The target is the bacterial flagellar basal-body rod protein FlgC.

Target sequence: MSIDTNMFGTIDIAMSGLKAYNKQMQAISSNIANVRTTDAGNGEPYRRIEAMFKADGSGGVEISDLIEDKSAFQSILDPGHPNADADGFVMMPNVNMATEMINLNIASRTYQANAAIMKRYQKMVETSLGLLK

Starting binder sequence: VEEQLEKIEKLIEDYKKLSKKLEKIADSMDDDDAAEYAKELVKVQTIKQKVYEKFFDLAKYVIKHGLKKELRKLRRLIRKFI

Structure prediction before any mutation:
Amino acid sequence: MSIDTNMFGTIDIAMSGLKAYNKQMQAISSNIANVRTTDAGNGEPYRRIEAMFKADGSGGVEISDLIEDKSAFQSILDPGHPNADADGFVMMPNVNMATEMINLNIASRTYQANAAIMKRYQKMVETSLGLLK
Amino acid sequence: VEEQLEKIEKLIEDYKKLSKKLEKIADSMDDDDAAEYAKELVKVQTIKQKVYEKFFDLAKYVIKHGLKKELRKLRRLIRKFI
């Protein structure tokens, strides 16, 4: 009557996935919040970030990192903007709001699927606790 | 153990409050609310993650040490969590 260490190892793997997807949502949230940030402190607009997932082969532990999207900034005509050039154009972040909202929905649904896995493990642990008399 | 049970309980209470707030924001379905929605969604999901993390860590410890009274408390507490 011992709780299988594989059960908690599997829980740790699923937890790492949940953390990775949460980091993905953090990146998307930052992109959305900064969609119109024309100066990120370096004289350039905010640059889109995205989560990078890394699998290692020793148990499915995912390591995620945030990296910058190196695509070109956007240019819009807004002559009243403080950062407008002589022709009235402003450099804007390389963020597409519609795409970011789609990505947020996908990431949220993926997170919810992984959270459902956590609920199943919760019930397995509760059942195991009921067997420890 | 008692301190960790209190932390889990507080996180569950905070989760419930933020989930209701998020539900109200989602019901508006206004495009201008996108940044607020994304921010609150991350908060809700982060708290949910923390509840599970603390629950499993404490469950592992309590099971390892055979702390039956604390196991029952933990079981009752986590049942409040969706």
């Amino acid at each position: 009557m011992s709780i299988d260490t594989n059960m908690f190892g599997t829980i740790d793997i699923a937890m790492s996935g949940l953390k990775a997807y949460n980091k993905q949502m953090q990146a998307i949230s930052s992109n959305i919040a900064n969609v119109r940030t024309t100066d990120a402190g370096n004289g350039e607009p905010y640059r889109r970030i995205e989560a990078m997932f890394k699998a290692d082969g020793s148990g499915g532990v995912e390591i995620s990192d945030l990296i910058e999207d190196k695509s070109a900034f956007q240019s819009i005509l807004d002559p009243g903007h403080p950062n407008a050039d002589a022709d009235g154009f402003v450099m804007m972040p390389n963020v597409n709001m519609a795409t970011e909202m789609i990505n947020l929905n996908i990431a949220s649904r993926t997170y919810q699927a992984n959270a459902a896995i956590m609920k199943r493990y919760q019930k397995m642990v509760e059942t195991s606790l009921g067997l420890l008399k | 153990v008692e301190e960790q049970l209190e932390k889990i309980e507080k996180l569950i209470e905070d989760y419930k409050k933020l989930s209701k707030k998020l539900e109200k924001i989602a019901d508006s379905m206004d495009d201008d609310d996108a940044a607020e929605y994304a921010k609150e969604l991350v908060k809700v999901q982060t708290i949910k993650q923390k509840v599970y993390e603390k629950f499993f860590d404490l469950a592992k410890y309590v099971i390892k040490h055979g702390l039956k009274k604390e196991l029952r408390k933990l079981r009752r507490l986590i049942r409040k969590f969706i």

All structures and effects on binding described here are computed predictions, not measurements.

## Mutant 1: Tyr37Glu + Gln45Asn + Gln49Glu

The complex with this mutant is likely no tighter or looser than with the starting binder, which remains the working design. On the binder's second helix, Asn45 and Glu49 form hydrogen bonds to the target's Asn22, and Glu49 also bonds to target Tyr111. Meanwhile, binder positions 37 and 41 both lose touch with target Leu104. The polar gains may simply offset the lost hydrophobic contact.

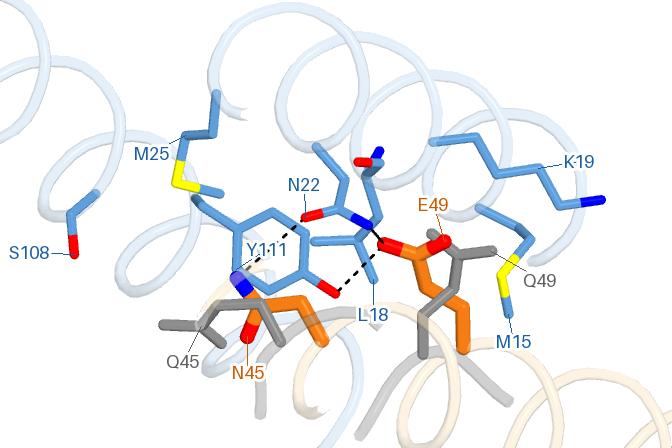
Gln49Glu and Gln45Asn near target Asn22 and Tyr111, with old side chains in gray, new ones in orange and target residues in blue. In every panel, a dashed line is a polar contact in that particular model; the text goes by what most predictions agree on, which may be fewer bonds.

## Mutant 2: Ala34Asn + Tyr52Phe

With these substitutions, the binder likely ranks above the working design, and both are carried forward. Asn34 keeps alanine's contact with target Met101 and extends to Met97. Further along the second helix, Phe52 stays against target Met118 and Lys119 but trades Gln122 for Leu18 and Ala115. Removing the hydroxyl plausibly suits this more hydrophobic setting, though either substitution could be responsible.

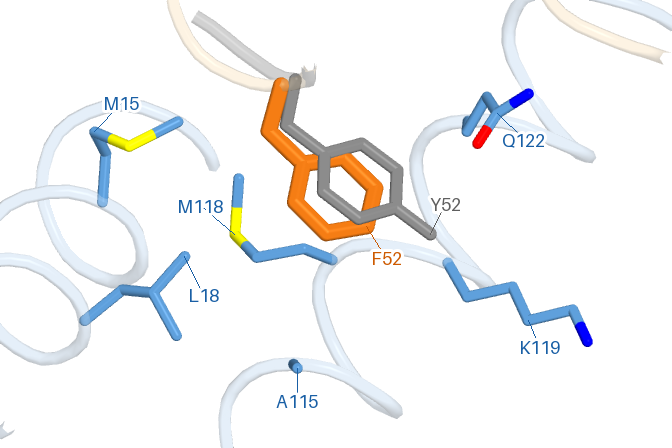
Tyr52Phe among target Leu18, Ala115, Met118, Lys119 and Gln122.

## Mutant 3: Gln45His + Gln49Asp + Arg75Ser

This form of the binder is predicted to grip the target about as tightly as the working design and is set aside. His45 adds a hydrogen bond to target Ser108. The shorter Asp49 bonds to target Asn22 and Tyr111 but no longer reaches Leu18 or Lys19. On the third helix, Ser75 only grazes target Glu126, whose backbone the arginine bonded to. Arginine's contacts may be worth little, or the gains may mask their loss.

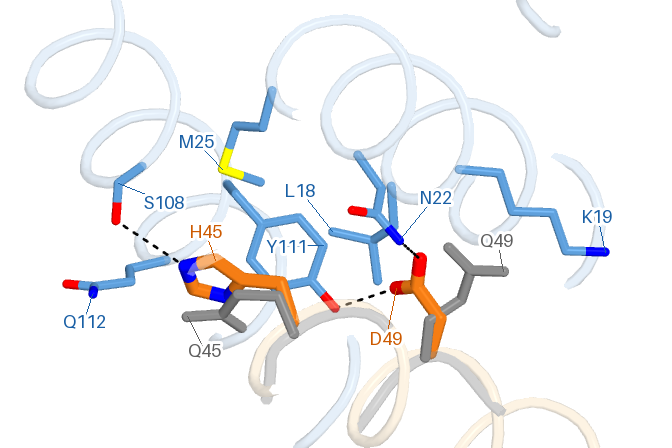
Gln49Asp and Gln45His beside target Asn22, Ser108 and Tyr111.

## Mutant 4: Gln49Leu + Glu53Asn + Arg72Met

In the model, this trio leaves the binder no better or worse at binding, so the working design stands. Leu49 gives up glutamine's hydrogen bond to target Asn22 but lies against Met15, Leu18, Lys19 and Asn22. Uncharged Asn53 loses the salt bridge to target Lys19, which could cancel any benefit from the leucine. Position 72 hardly meets the target with either side chain.

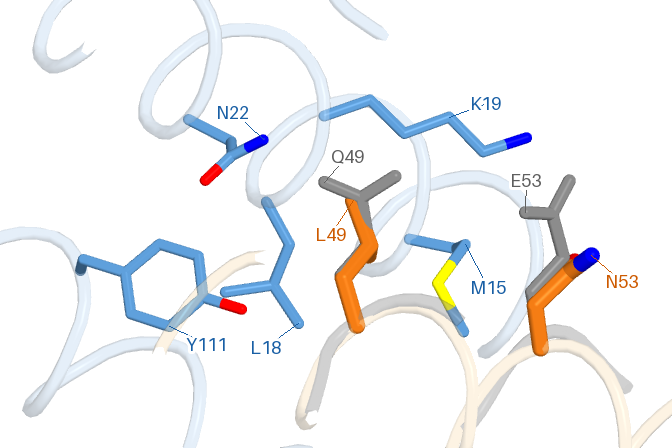
Gln49Leu and Glu53Asn next to target Met15, Leu18, Lys19 and Asn22.

## Mutant 5: Leu71Phe + Arg72Met + Ile78Gln

The predicted consequence is preserved binding, and none of these third-helix substitutions is kept. Phe71 adds target Glu126 to leucine's contact with Leu129, while Gln78 meets target Gln122 and Glu126 just as isoleucine does. Met72 makes no lasting contact, and the binder's Arg75 loses its backbone hydrogen bond. This edge of the interface seems tolerant.

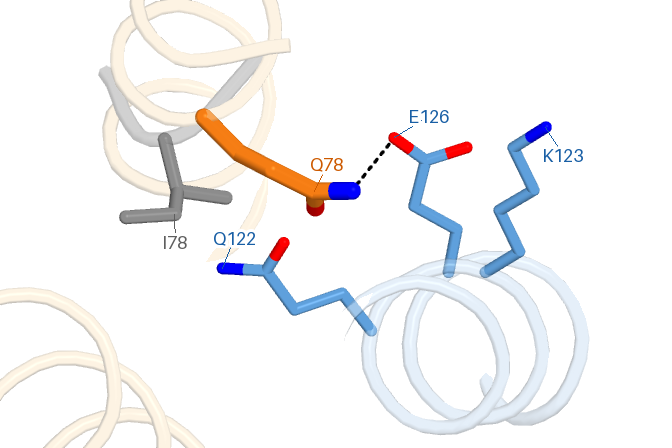
Ile78Gln alongside target Gln122, Lys123 and Glu126.

## Mutant 6: Gln49Leu + Lys60Arg + Arg75Phe

This variant's predicted affinity increases, and it becomes the working design. Leu49 again replaces a hydrogen bond with nonpolar contact, resting against target Leu18, Lys19 and Asn22, but this time the binder keeps Glu53. Arg60 preserves lysine's salt bridge to target Asp12 and its contact with Phe8. Phe75 exchanges arginine's backbone hydrogen bond for a seat against target Val125, Glu126 and Leu131. Burying more hydrophobic surface while retaining the charge pairs is a plausible explanation.

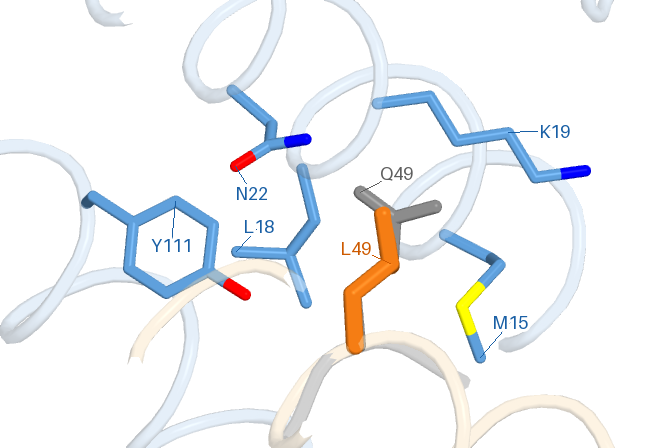
Gln49Leu near target Leu18, Lys19, Asn22 and Tyr111.

## Mutant 7: Leu49Val + Phe55Thr + Ile63Tyr

The complex is likely looser than with the working design, so the mutant is dropped. Val49 touches target Met15, Asn22 and Tyr111 but leaves Leu18 and Lys19. Thr55 falls short of target Gln122, where the phenylalanine rests. Tyr63 swaps target Phe8 for a hydrogen bond to Asp4, apparently too little to make up for smaller side chains in the middle of the helix.

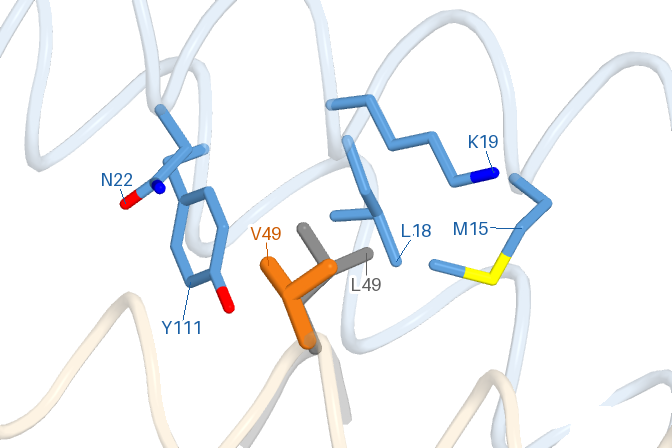
Leu49Val among target Met15, Leu18, Lys19, Asn22 and Tyr111.

## Mutant 8: Val42Trp + Glu53Tyr + Phe56Ile

With these substitutions, the binder likely ranks far below the working design, which stays in place. Trp42, for all its bulk, meets the same target residues as valine, Met25 and Gln26. Tyr53 forfeits the salt bridge to target Lys19. Ile56 holds on to target Ile11 and Met118 but cannot match the ring's reach to Tyr121 and Gln122. Mutant 4 loses the same salt bridge without a net penalty, which casts suspicion on positions 56 and 42.

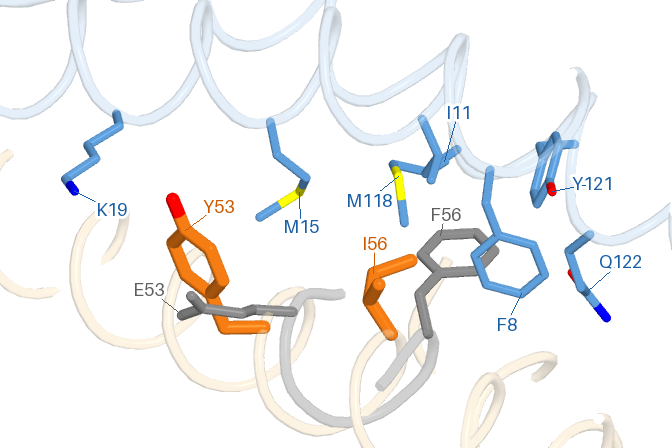
Phe56Ile and Glu53Tyr near target Ile11, Met15, Lys19, Met118 and Tyr121.

## Mutant 9: Leu49Ala + Phe56Ile + Phe75Leu

This form is predicted to grip the target far less tightly and is discarded. Ala49 retains only its contacts with target Tyr111, and Ile56 again loses target Tyr121 and Gln122. Leu75 stays near target Val125 and Glu126, shifting from Leu131 to Leu129. The binder's Phe55 and Ala59 pick up target Tyr121, but that seems a poor replacement for the lost bulk.

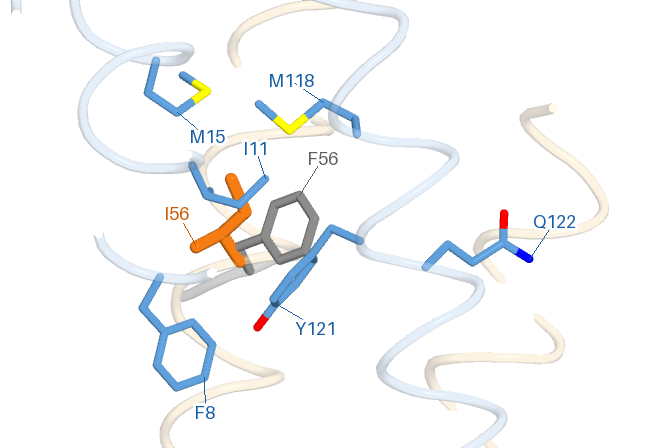
Phe56Ile facing target Ile11, Met15, Met118, Tyr121 and Gln122.

## Mutant 10: Asn34Glu + Arg60His + Ile78Lys

In the model, the binder appears no better or worse at binding, and the working design is unchanged. Glu34 touches target Met97 and Met101 just as asparagine does. His60 stays against target Phe8 but loses the salt bridge to Asp12, while Lys78 forms a new one with target Glu126. One charge pair may stand in for the other, or neither may matter much.

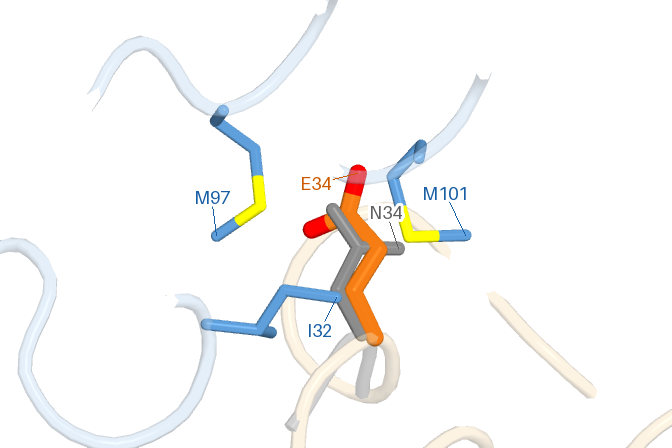
Asn34Glu by target Ile32, Met97 and Met101.

## Mutant 11: Ala38Thr + Leu41Ile + Leu49Tyr

The expected consequence is greatly weakened binding, and nothing is carried forward. Thr38 adds target Leu104 to alanine's contacts with Ser29 and Ile32, but Ile41 now only brushes Leu104 and the binder's Tyr37 loses it. Tyr49 trades target Asn22 for Met15, and the salt bridge from binder Glu53 to target Lys19 disappears. Branching near the backbone at 38 and 41, or a large ring at 49, may keep the helix from seating well.

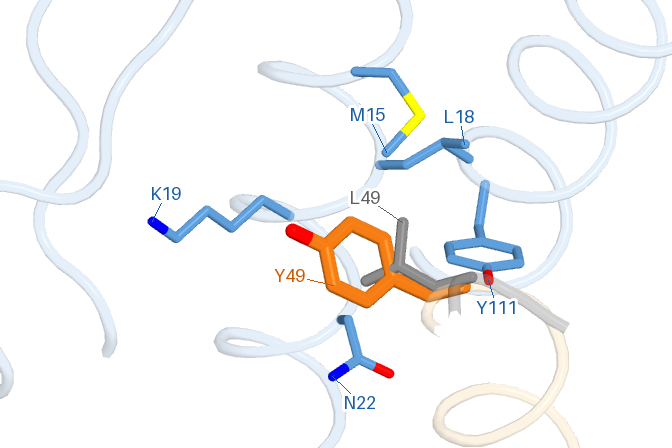
Leu49Tyr among target Met15, Leu18, Lys19, Asn22 and Tyr111.

## Mutant 12: Leu49Ala + Phe52Tyr + Phe75Arg

This variant's predicted affinity decreases, so the working design is retained. Ala49 leaves target Leu18, Lys19 and Asn22, keeping just a backbone hydrogen bond to Tyr111. The other substitutions restore starting residues: Tyr52 bonds to target Gln122, and Arg75 bonds to the backbone of target Glu126 while losing Val125 and Leu131. The added hydrogen bonds do not appear to repay the lost nonpolar contact.

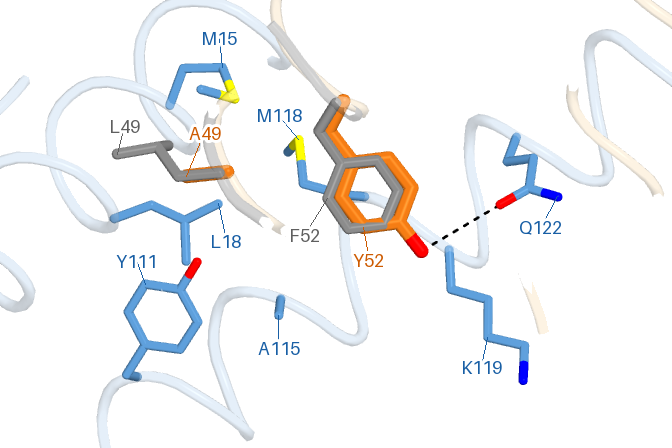
Phe52Tyr and Leu49Ala near target Leu18, Tyr111, Met118, Lys119 and Gln122.

## Mutant 13: Asp32Gln + Ile63Val + Leu71Ile

The complex is likely about as tight as with the working design, and the mutant is not adopted. Binder position 32 has no consistent contact before or after. Val63 lets go of target Phe8 but keeps Leu129, while Ile71 lets go of Leu129 but keeps target Leu131. Small trims at this end of the interface seem to cost little.

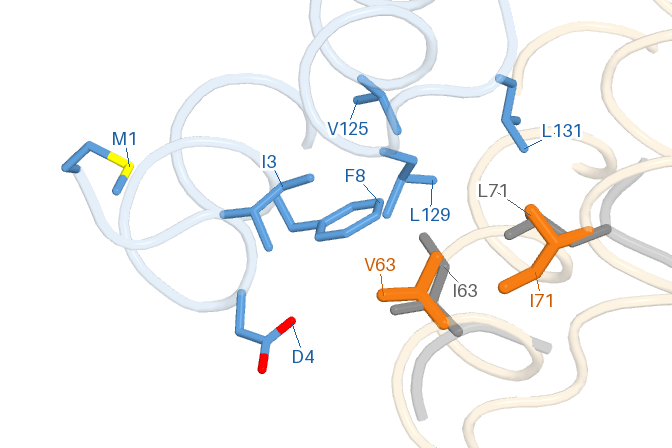
Ile63Val and Leu71Ile near target Phe8, Leu129 and Leu131.

## Mutant 14: Asn34Tyr + Leu77Ile

With this pair, the binder likely ranks alongside the working design, which stays as it is. Tyr34 meets target Met97 and Met101, like asparagine and glutamate before it, and position 77 stays clear of the target. An aromatic ring often sits well against methionine, but it brings no evident benefit here.

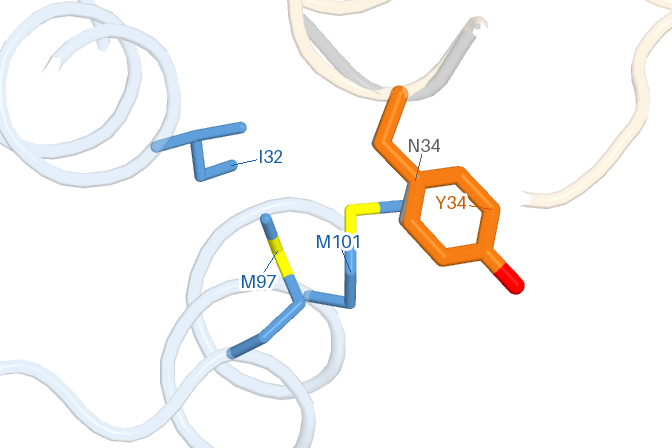
Asn34Tyr by target Ile32, Met97 and Met101.

## Mutant 15: Lys39Leu + Phe56Met

This form is predicted to grip the target less tightly and is dropped. Position 39 only skims target Ser29 with either side chain, making position 56 the likelier cause. Met56 touches target Phe8, Ile11 and Met118 but, like isoleucine, loses Tyr121 and Gln122. Hydrophobicity alone seems insufficient, and the site probably favors a broad, flat ring.

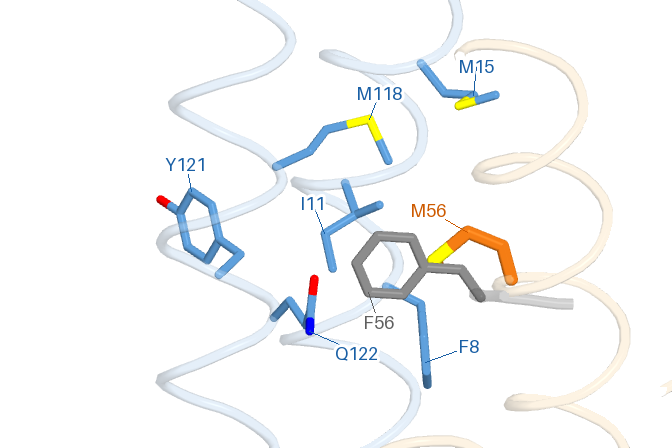
Phe56Met among target Phe8, Ile11, Met118, Tyr121 and Gln122.

## Mutant 16: Leu41Ile + Phe55Leu + Arg60Leu

In the model, these substitutions leave the binder much worse at binding, and none is kept. Ile41 still touches target Leu104, Leu55 loses target Gln122, and Leu60 keeps target Phe8 but cannot pair with Asp12. These changes do not fully explain so large a drop, especially as mutant 10 tolerates losing that salt bridge. Both isoleucine at 41 and the loss of Phe55 do, however, appear in earlier mutants predicted to be weaker.

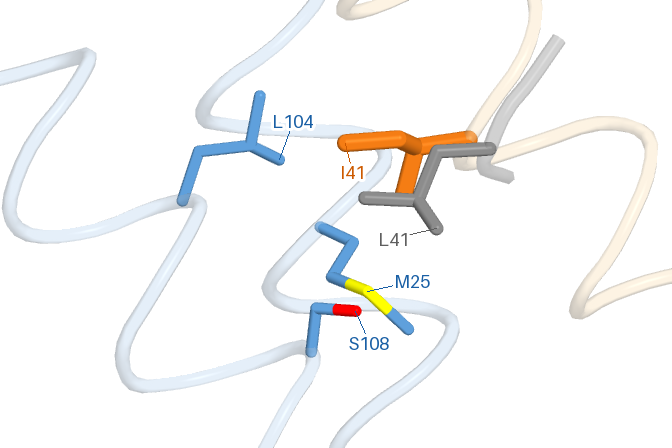
Leu41Ile near target Met25, Leu104 and Ser108.

## Mutant 17: Glu40Ile + Ile63Lys + Ile82Lys

The predicted consequence is strengthened binding, and all three substitutions join the working design. Their own contacts do not explain it: position 40 stays off the target, Lys63 keeps target Leu129 but loses Phe8, and the terminal Lys82 only grazes target Lys119, as isoleucine does. Elsewhere, the binder's Phe52, Phe55 and Phe56 gain target Ala115, Val125 and Met15, respectively. The benefit may therefore be indirect, through better seating of these rings.

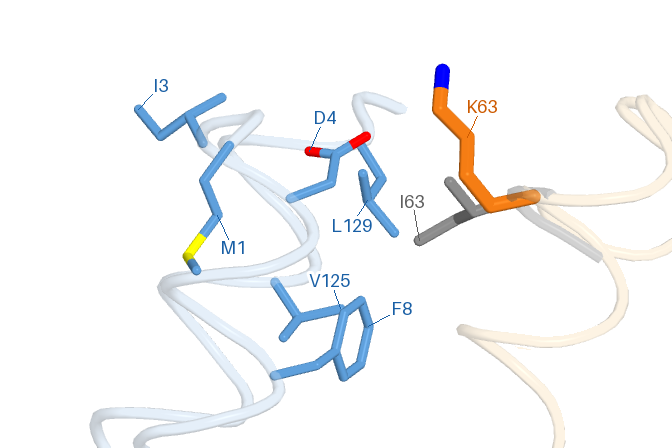
Ile63Lys near target Asp4, Phe8, Val125 and Leu129.

## Mutant 18: Asn34Tyr + Gln45Val + Val51Ile

This variant's predicted affinity is maintained, and the working design stands. Tyr34 again keeps target Met97 and Met101, and position 51 makes no lasting contact. Val45 reproduces glutamine's contacts with target Met25 and Tyr111, including the backbone hydrogen bond, which needs no polar side chain at 45. The binder's Lys48 gains a hydrogen bond to target Gln112, with no clear net effect.

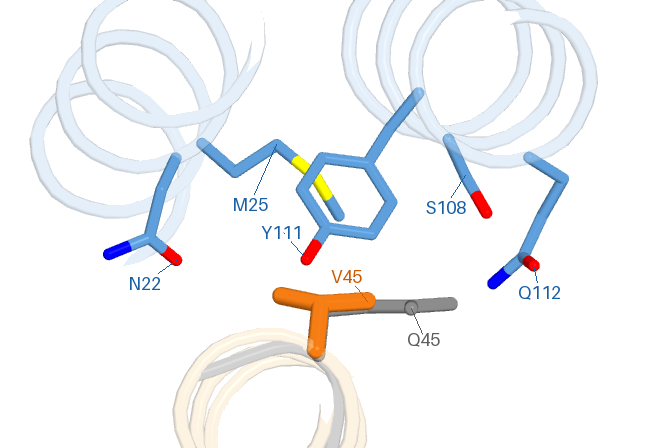
Gln45Val beside target Met25, Ser108, Tyr111 and Gln112.

## What FlgC wants from a binder

The best design overall is mutant 17, which carries Ala34Asn + Glu40Ile + Gln49Leu + Tyr52Phe + Lys60Arg + Ile63Lys + Arg75Phe + Ile82Lys. It is predicted to bind far better than the starting binder, with a confidently modelled interface.

Final binder sequence: VEEQLEKIEKLIEDYKKLSKKLEKIADSMDDDDNAEYAKILVKVQTIKLKVFEKFFDLARYVKKHGLKKELRKLFRLIRKFK

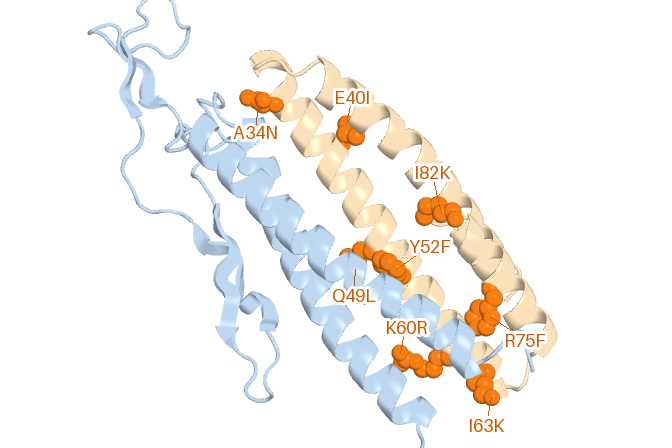
The whole final complex, with the target in pale blue, the binder in pale orange and side chains that differ from the start as orange spheres.

The predictions favor a long helix that presents a largely hydrophobic face to FlgC. The strongest case is for binder Phe56, set among target Phe8, Ile11, Met15, Met118, Tyr121, Gln122 and Val125. Every mutant that replaces it is predicted to be weaker. The evidence elsewhere comes from combined substitutions, but it favors phenylalanine at 52 against target Ala115, Met118 and Lys119, at 55 against Gln122 and Val125, and at 75 against Val125, Glu126 and Leu129. Leucine is favored at 41, against target Met25 and Leu104, and at 49, against Leu18, Lys19 and Asn22, although acidic residues that form hydrogen bonds are tolerated at 49.

Salt bridges from binder Glu53 to target Lys19 and from binder Arg60 to target Asp12 look worth keeping, though neither appears essential. Binder positions 34, 45, 71 and 78 accept varied side chains, and 63 need not be hydrophobic.

The predictions argue against shrinking the rings at 55 and 56, putting isoleucine at 41, or placing alanine, valine or tyrosine at 49. Above all, they favor keeping the central hydrophobic contacts over trading them for extra hydrogen bonds.